A binder at this site had to cover hydrophobic side chains while accommodating the acidic and basic ones beside them on a largely helical surface. The target was a helix-turn-helix transcriptional regulator from Mammaliicoccus, possibly a single domain of it, and the binder was a nanobody. All structures and binding outcomes here were predicted computationally, and none came from an experiment.

Target sequence: MTVVIKSRYLKELMFLKGYNLSTLADEVSISISYMSQIINGKRTPSAMLATKLSKVFGVSVEELFTFKEKEESQHVQH

Starting nanobody: EVQLVESGGGLVQPGGSLTLSCAASGFTFSDSGMAWYRQAPGKKRELVAGITVRLLIKYMDSVKGRFTISRDNAKNSVYLQMNSLRAEDTAVYYCAAQDMVQPNGPWYWGQGTLVTVSS

Co-folded model of the target and the binder:
């Protein structure tokens, strides 16, 4: 399963809440570099971070992220 | 040359209504989030209402149900309908814009229009 942030939607939510890259990174306690990679779709956030971002904006995880599943049910890795 | 020109401010009695307008030029309006901010004397500037490219809207809590933000991309304009005005709504109101296409795109600000709510 691949989780990708909806970058344009996130930017709109940041606009509405008055966050920039730096202040959002501070709010969720990560580096500016990591936040930049997430916003630009270069890096997948952890499940905990995805939840924290969703709570900051008052939206569900499903609303903020696109879930791309690989149809390989027989080869689940641990 | 980016320009945001506010209009519609003035003196109004409590309970009255005003419509603020902001005419935009010098950037791609349809790619930008638009917002109204206000600053009262001795207070920090605060977001009143914002409207995104996809028409997501947010209001500050004290104005919900009284103020309505809208945009008209054909006229490159954003509006703020203000109803049931109160003395605490007295402030300079600023139109603001941010490009939603580029990461960390610049903010643009109007020069402000004064709204005074007084009997």
């Amino acid at each position: 399963m691949t989780v990708v942030i909806k970058s344009r939607y996130l930017k709109e939510l940041m606009f509405l809440k008055g966050y920039n890259l730096s202040t959002l990174a501070d709010e969720v306690s990560i580096s500016i570099s990591y936040m930049s990679q997430i916003i630009n779709g270069k890096r997948t956030p952890s499940a905990m971070l995805a939840t924290k971002l969703s709570k900051v904006f008052g939206v569900s995880v499903e609303e903020l992220f696109t879930f791309k599943e690989k149809e390989e049910s027989q080869h689940v890795q641990h | 040359e980016v320009q945001l020109v506010e209009s519609g401010g003035g003196l109004v009695q409590p309970g009255g209504s005003l419509t603020l307008s902001c005419a935009a030029s010098g950037f791609t309006f349809s790619d930008s989030g638009m917002a109204w901010y206000r600053q009262a004397p001795g207070k920090k500037r605060e977001l009143v209402a914002g409207i995104t490219v996809r028409l997501l809207i947010k209001y500050m809590d004290s104005v919900k149900g009284r103020f309505t933000i809208s945009r008209d991309n054909a006229k490159n304009s954003v509006y703020l309908q203000m109803n049931s005005l109160r003395a605490e709504d007295t402030a300079v109101y600023y139109c603001a814009a941010q490009d939603m296409v580029q990461p960390n795109g610049p903010w643009y600000w109007g020069q402000g229009t004064l709204v005074t709510v007084s009997s």

Numbering ran sequentially along each chain, not by an antibody scheme. Each candidate was built on and compared with the parent sequence, the best design up to that point.

The first candidate combined R54S in CDR2 with N104D in CDR3 and scored above the starting sequence. R54 had rested against the target's E12 and made a backbone hydrogen bond to it. Serine kept that bond and added another, plausibly because a hydroxyl suits a carboxylate. Position 104 stayed peripheral, grazing target L21 and now K11 too. Neither substitution was tested alone, and both were carried forward.

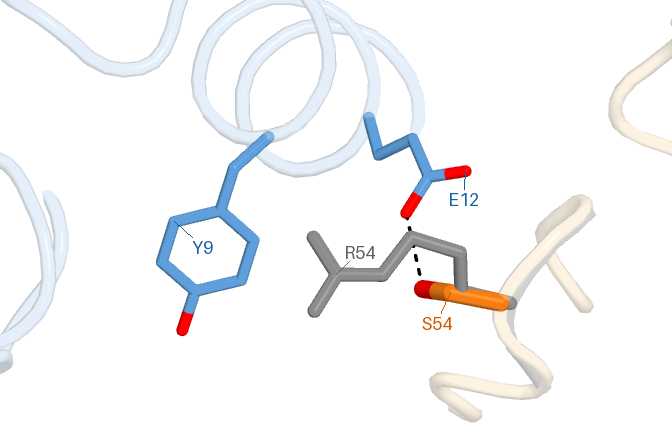
R54S beside target Y9 and E12, with the old side chain in gray, the new one in orange and target residues in blue. Here and below, any dashes link polar atoms that lie close in one sampled model; only those that persist from model to model count as bonds in the text.

I57P in CDR2 with P103A in CDR3 scored far below the parent sequence. I57 had made no lasting contact, whereas P103 had lain against target I39. The candidate could not be placed reliably on the target. Proline restricts the backbone, so adding one or removing one may have reshaped a loop.

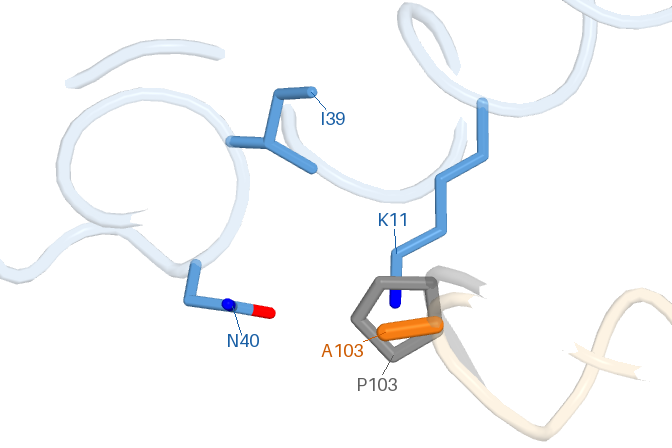
P103A with target K11, I39 and N40.

Pairing A35Y in CDR1 with D104G gave a candidate that scored far below the parent sequence. A35 had sat against target F15, and D104 had only brushed the target. No dependable binding mode emerged. Tyrosine may have been too large for the space beside F15, though glycine could also have loosened CDR3.

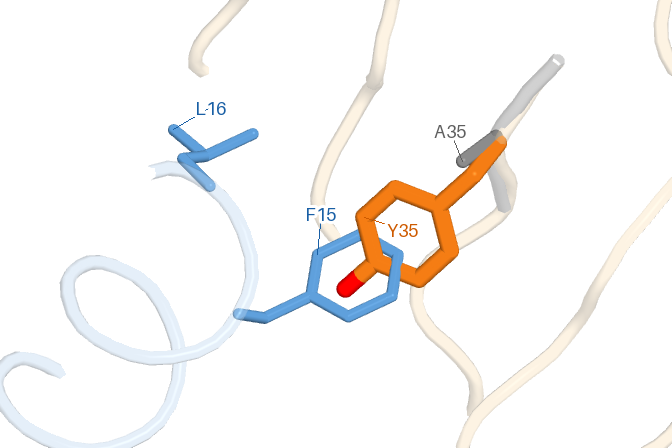
A35Y near target F15 and L16, with the variant laid onto the earlier design's pose.

With I51D in CDR2 and D99N in CDR3, the nanobody scored below the parent sequence. I51 had lightly touched target F15 and L16, and D99 had no consistent partner on the target. The modelled complex was uncertain, and such sparse contacts did not explain the decline.

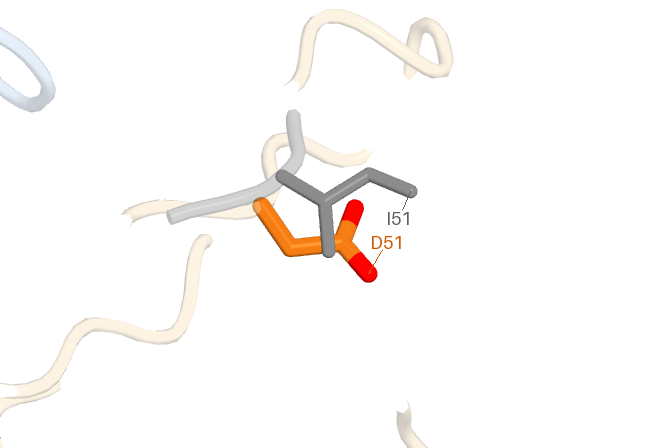
I51D, with no target residue near enough to be drawn.

The candidate carrying G33T in CDR1 and L56V in CDR2 scored far below the parent sequence. G33 had skimmed target F15, while L56 had leaned on target Y9. The new contacts could not be established, but threonine may have crowded the first ring, or the shorter valine may have fallen short of the second.

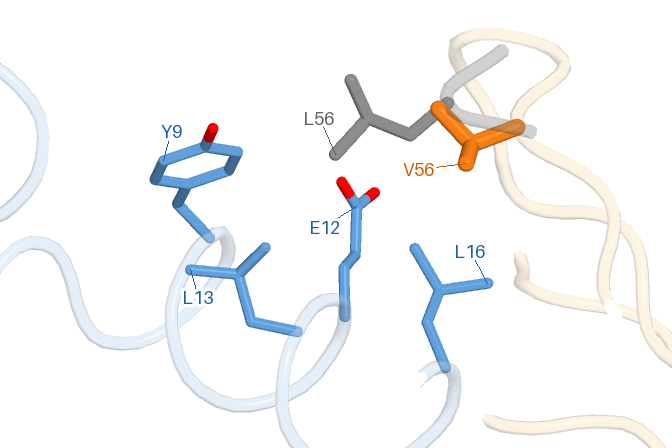
L56V among target Y9, E12, L13 and L16.

G50H in CDR2 and G105A in CDR3 together scored below the parent sequence. G50 had just reached target L16, and G105 had no regular contact. The prediction settled on no clear arrangement. Either glycine might have been needed for its small size or backbone freedom.

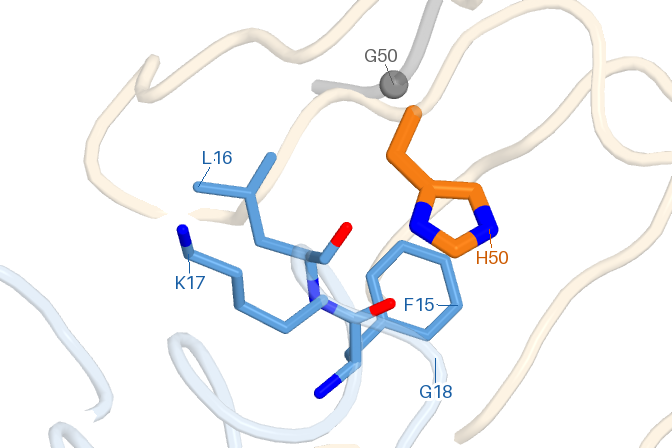
G50H with target F15, L16, K17 and G18.

When G50I was combined with D104K, the candidate scored far below the parent sequence. Both original residues had been marginal contacts, G50 with target L16 and D104 with target K11 and L21. With no trustworthy complex to inspect, crowding by isoleucine and repulsion between the new lysine and K11 remained only possibilities.

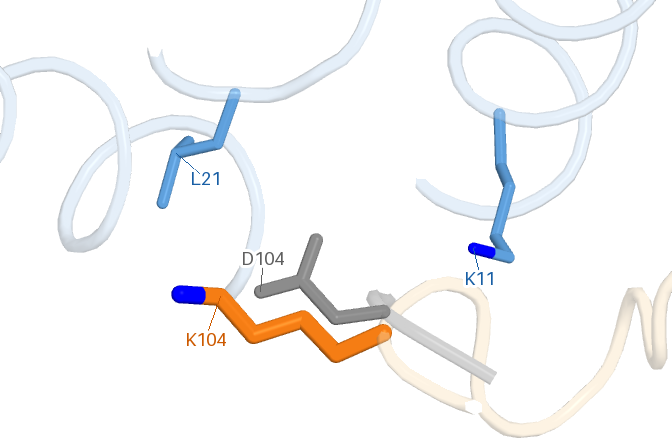
D104K near target K11 and L21, with the variant superimposed on the earlier design's pose.

G50Y with the reversion S54R scored far below the parent sequence. It put a ring where glycine had grazed target L16 and removed the serine that hydrogen-bonded to target E12, and the docking became uncertain. Every larger residue tried at 50 had accompanied a decline, suggesting limited room, although none was tested alone.

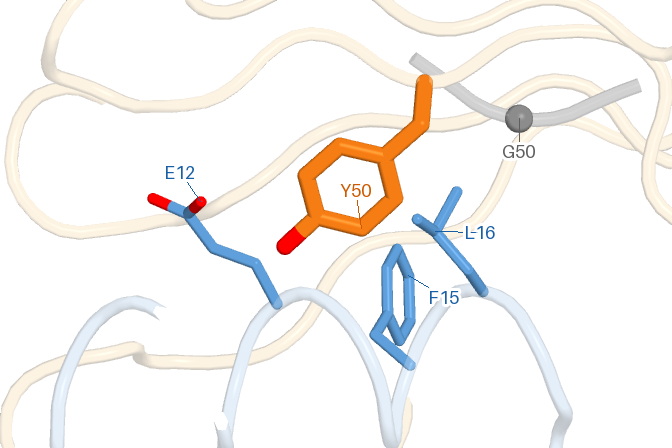
G50Y with target E12, F15 and L16.

The single CDR2 substitution T52N scored far below the parent sequence. Threonine had hydrogen-bonded to target E12 while fitting against both E12 and L16, and the asparagine variant found no convincing placement. Asparagine can also form hydrogen bonds, so the loss suggested that threonine's compact pairing of hydroxyl and methyl suited this boundary between charged and hydrophobic surface.

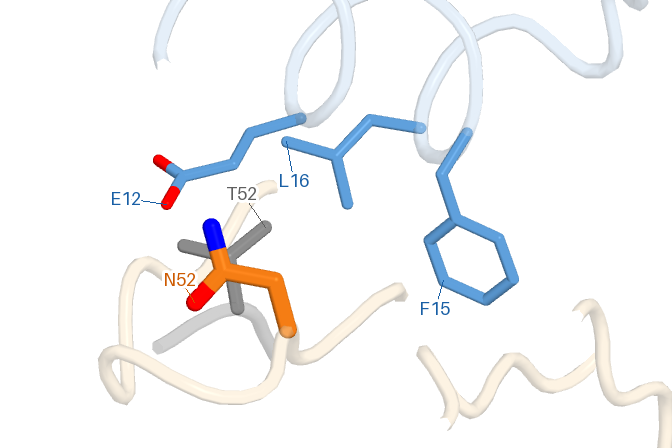
T52N beside target E12, F15 and L16.

K58W, also alone in CDR2, scored below the parent sequence. Lysine had lain against target L16, and the tryptophan variant's position on the target was unresolved. A rigid indole apparently could not stand in for a slender, flexible chain, even beside a leucine.

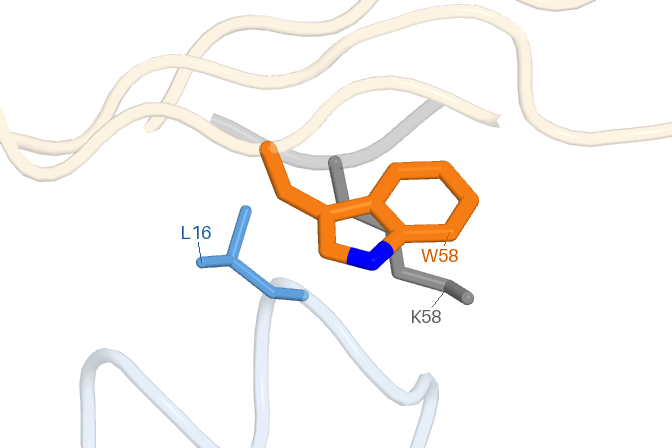
K58W next to target L16.

M100L, alone in CDR3, scored above the parent sequence. Methionine had contacted target K11, E12 and F15, whereas leucine retained only E12 and F15. The gain may therefore have come from fit, with a branched, less flexible hydrophobic side chain settling more readily against the phenyl ring. L100 joined the parent sequence.

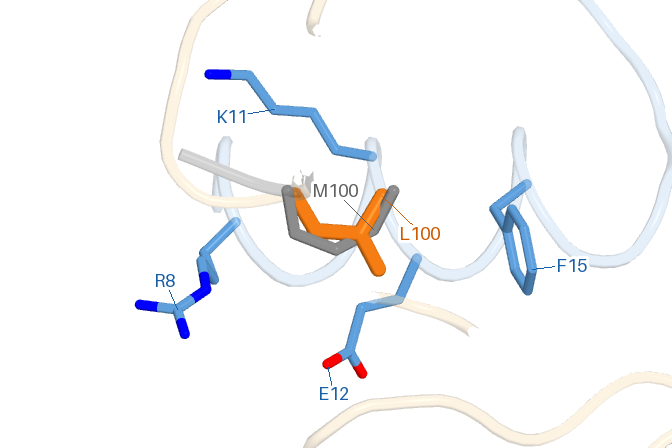
M100L with target R8, K11, E12 and F15.

Changing adjacent CDR2 residues through V53R and S54N produced a candidate that scored below the parent sequence. Both positions lost their backbone hydrogen bonds to target E12, although N54 still touched it and hydrogen-bonded to it. R53 also brought a positive charge close to target R8. Repulsion, the lost bonds or both could have been responsible.

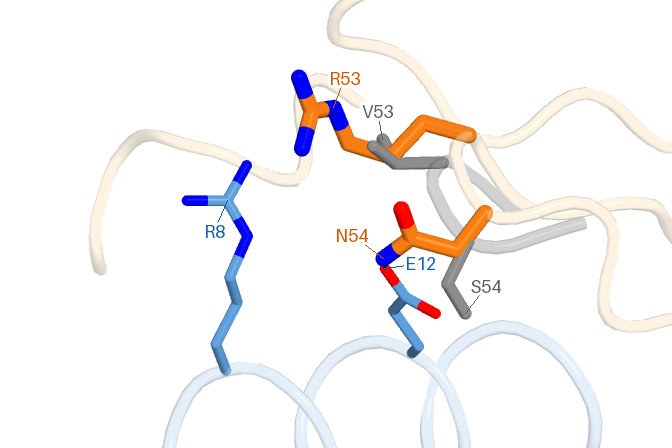
V53R and S54N near target R8 and E12.

The combination of V53P and P103V scored far above the parent sequence. P53 traded valine's backbone hydrogen bond to target E12 for packing against that residue. P103 had by then only skimmed target K11 and N40, but V103 nestled against target L21 and I39, a natural setting for an aliphatic side chain. Elsewhere, binder D31 gained a salt bridge with target R8, and binder D104 met target N20 and hydrogen-bonded to the backbone of L21. Binder K58 also no longer sat near the like charge of target K17. These scattered changes suggested that the nanobody had reseated itself, though neither substitution could be credited alone. Both were carried forward.

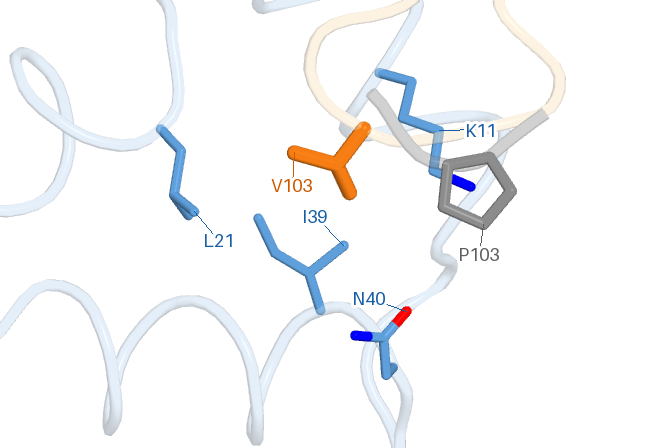
P103V with target K11, L21, I39 and N40.

On its own, D104G scored below the parent sequence. Glycine gave up the aspartate's contacts with target N20 and L21, including the hydrogen bond to the L21 backbone. The salt bridge between binder D31 and target R8 disappeared too, suggesting that D104 helped steady the interface beyond its own loop.

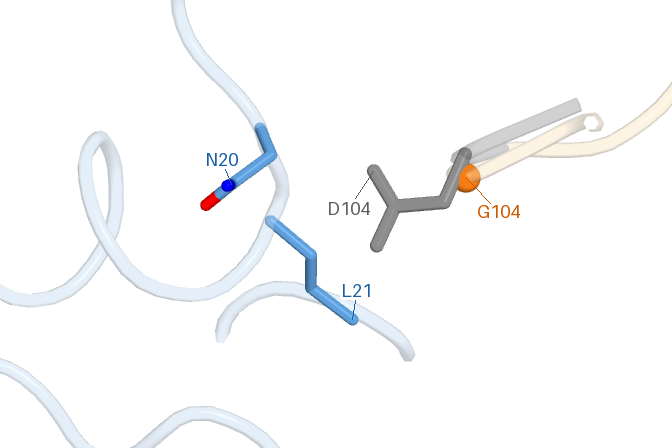
D104G beside target N20 and L21.

A candidate with P53K and D104L scored far below the parent sequence. Where proline had rested on target E12, lysine placed a positive charge near target R8, and binder D31 lost its salt bridge to that arginine. L104 still lay against target N20 and L21 but lacked the hydrogen bond. Both basic residues tried at 53 thus pointed to repulsion, although each came with a second substitution.

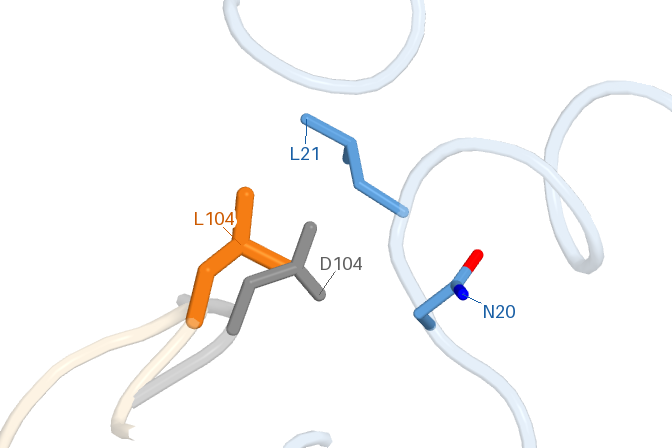
D104L beside target N20 and L21.

Introduced together, G33I and L100E scored far below the parent sequence. I33 pressed on target F15 more fully than glycine had, but position 100 left that ring. E100 instead contacted target R8, made a backbone hydrogen bond to K11 and set its negative charge near E12. Binder L47 gained contact with F15 while binder Q98 lost it, and binder T52 came away from target L16. Charge repulsion and crowding around F15 may both have disturbed the fit.

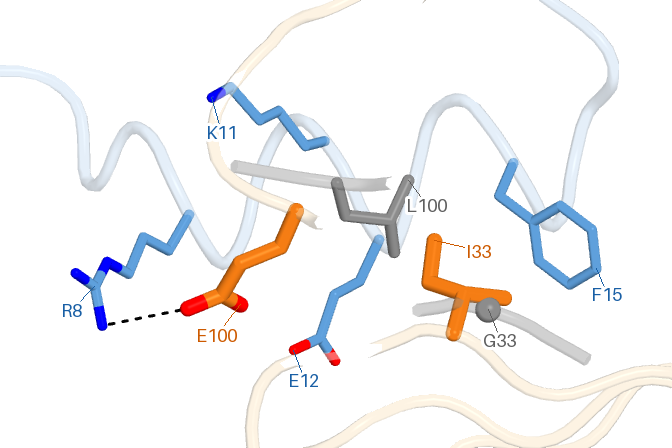
G33I and L100E with target R8, K11, E12 and F15.

The CDR3 pair V101R and D104N scored below the parent sequence. R101 preserved valine's backbone hydrogen bond to target K11. N104 kept the bond to the backbone of target L21 but no longer packed against N20 or L21. That looser fit, or the loop's more positive charge near K11, may have contributed.

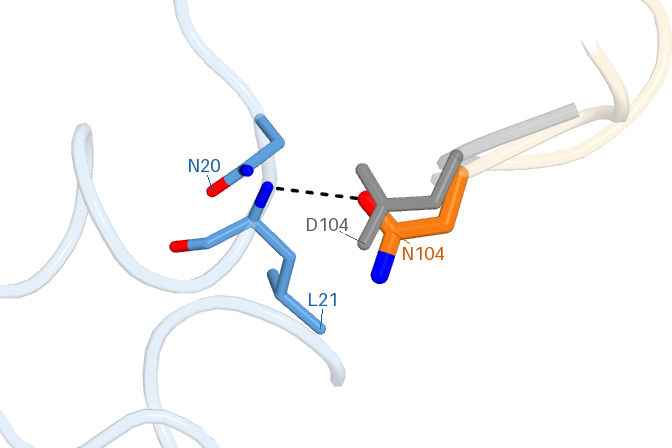
D104N beside target N20 and L21.

The best design overall carried V53P, R54S, M100L, P103V and N104D. It scored far above the starting nanobody, and its interface was predicted with confidence.

Final sequence: EVQLVESGGGLVQPGGSLTLSCAASGFTFSDSGMAWYRQAPGKKRELVAGITPSLLIKYMDSVKGRFTISRDNAKNSVYLQMNSLRAEDTAVYYCAAQDLVQVDGPWYWGQGTLVTVSS

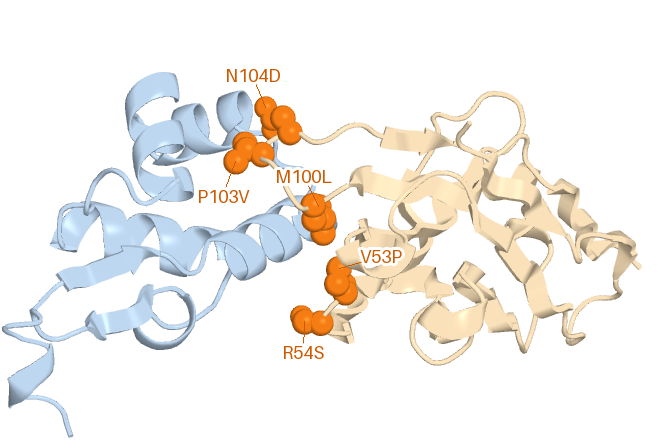
The whole final complex, with the target in pale blue, the binder in pale orange and side chains that differ from the start as orange spheres.

The predictions favored a binder that surrounded target E12 with compact residues: hydroxyl-bearing T52 and S54 for hydrogen bonds, and P53 for packing. Hydrophobic target surface was covered by L100, Q98 and W107 at F15, by L56 at Y9, by T52 and the flexible K58 at L16, and by V103 at L21 and I39. Acidic binder residues suited the edges, where D31 paired with target R8 and D104 bonded to the backbone of target L21, while V101 supplied a backbone hydrogen bond to target K11.

The predictions disfavored asparagine at binder position 52, tryptophan at 58 and glycine at 104. Less directly, since the evidence came from paired substitutions, they also argued against added bulk at 33, 35 and 50, positive charge at 53 near target R8, and negative charge at 100 near target E12.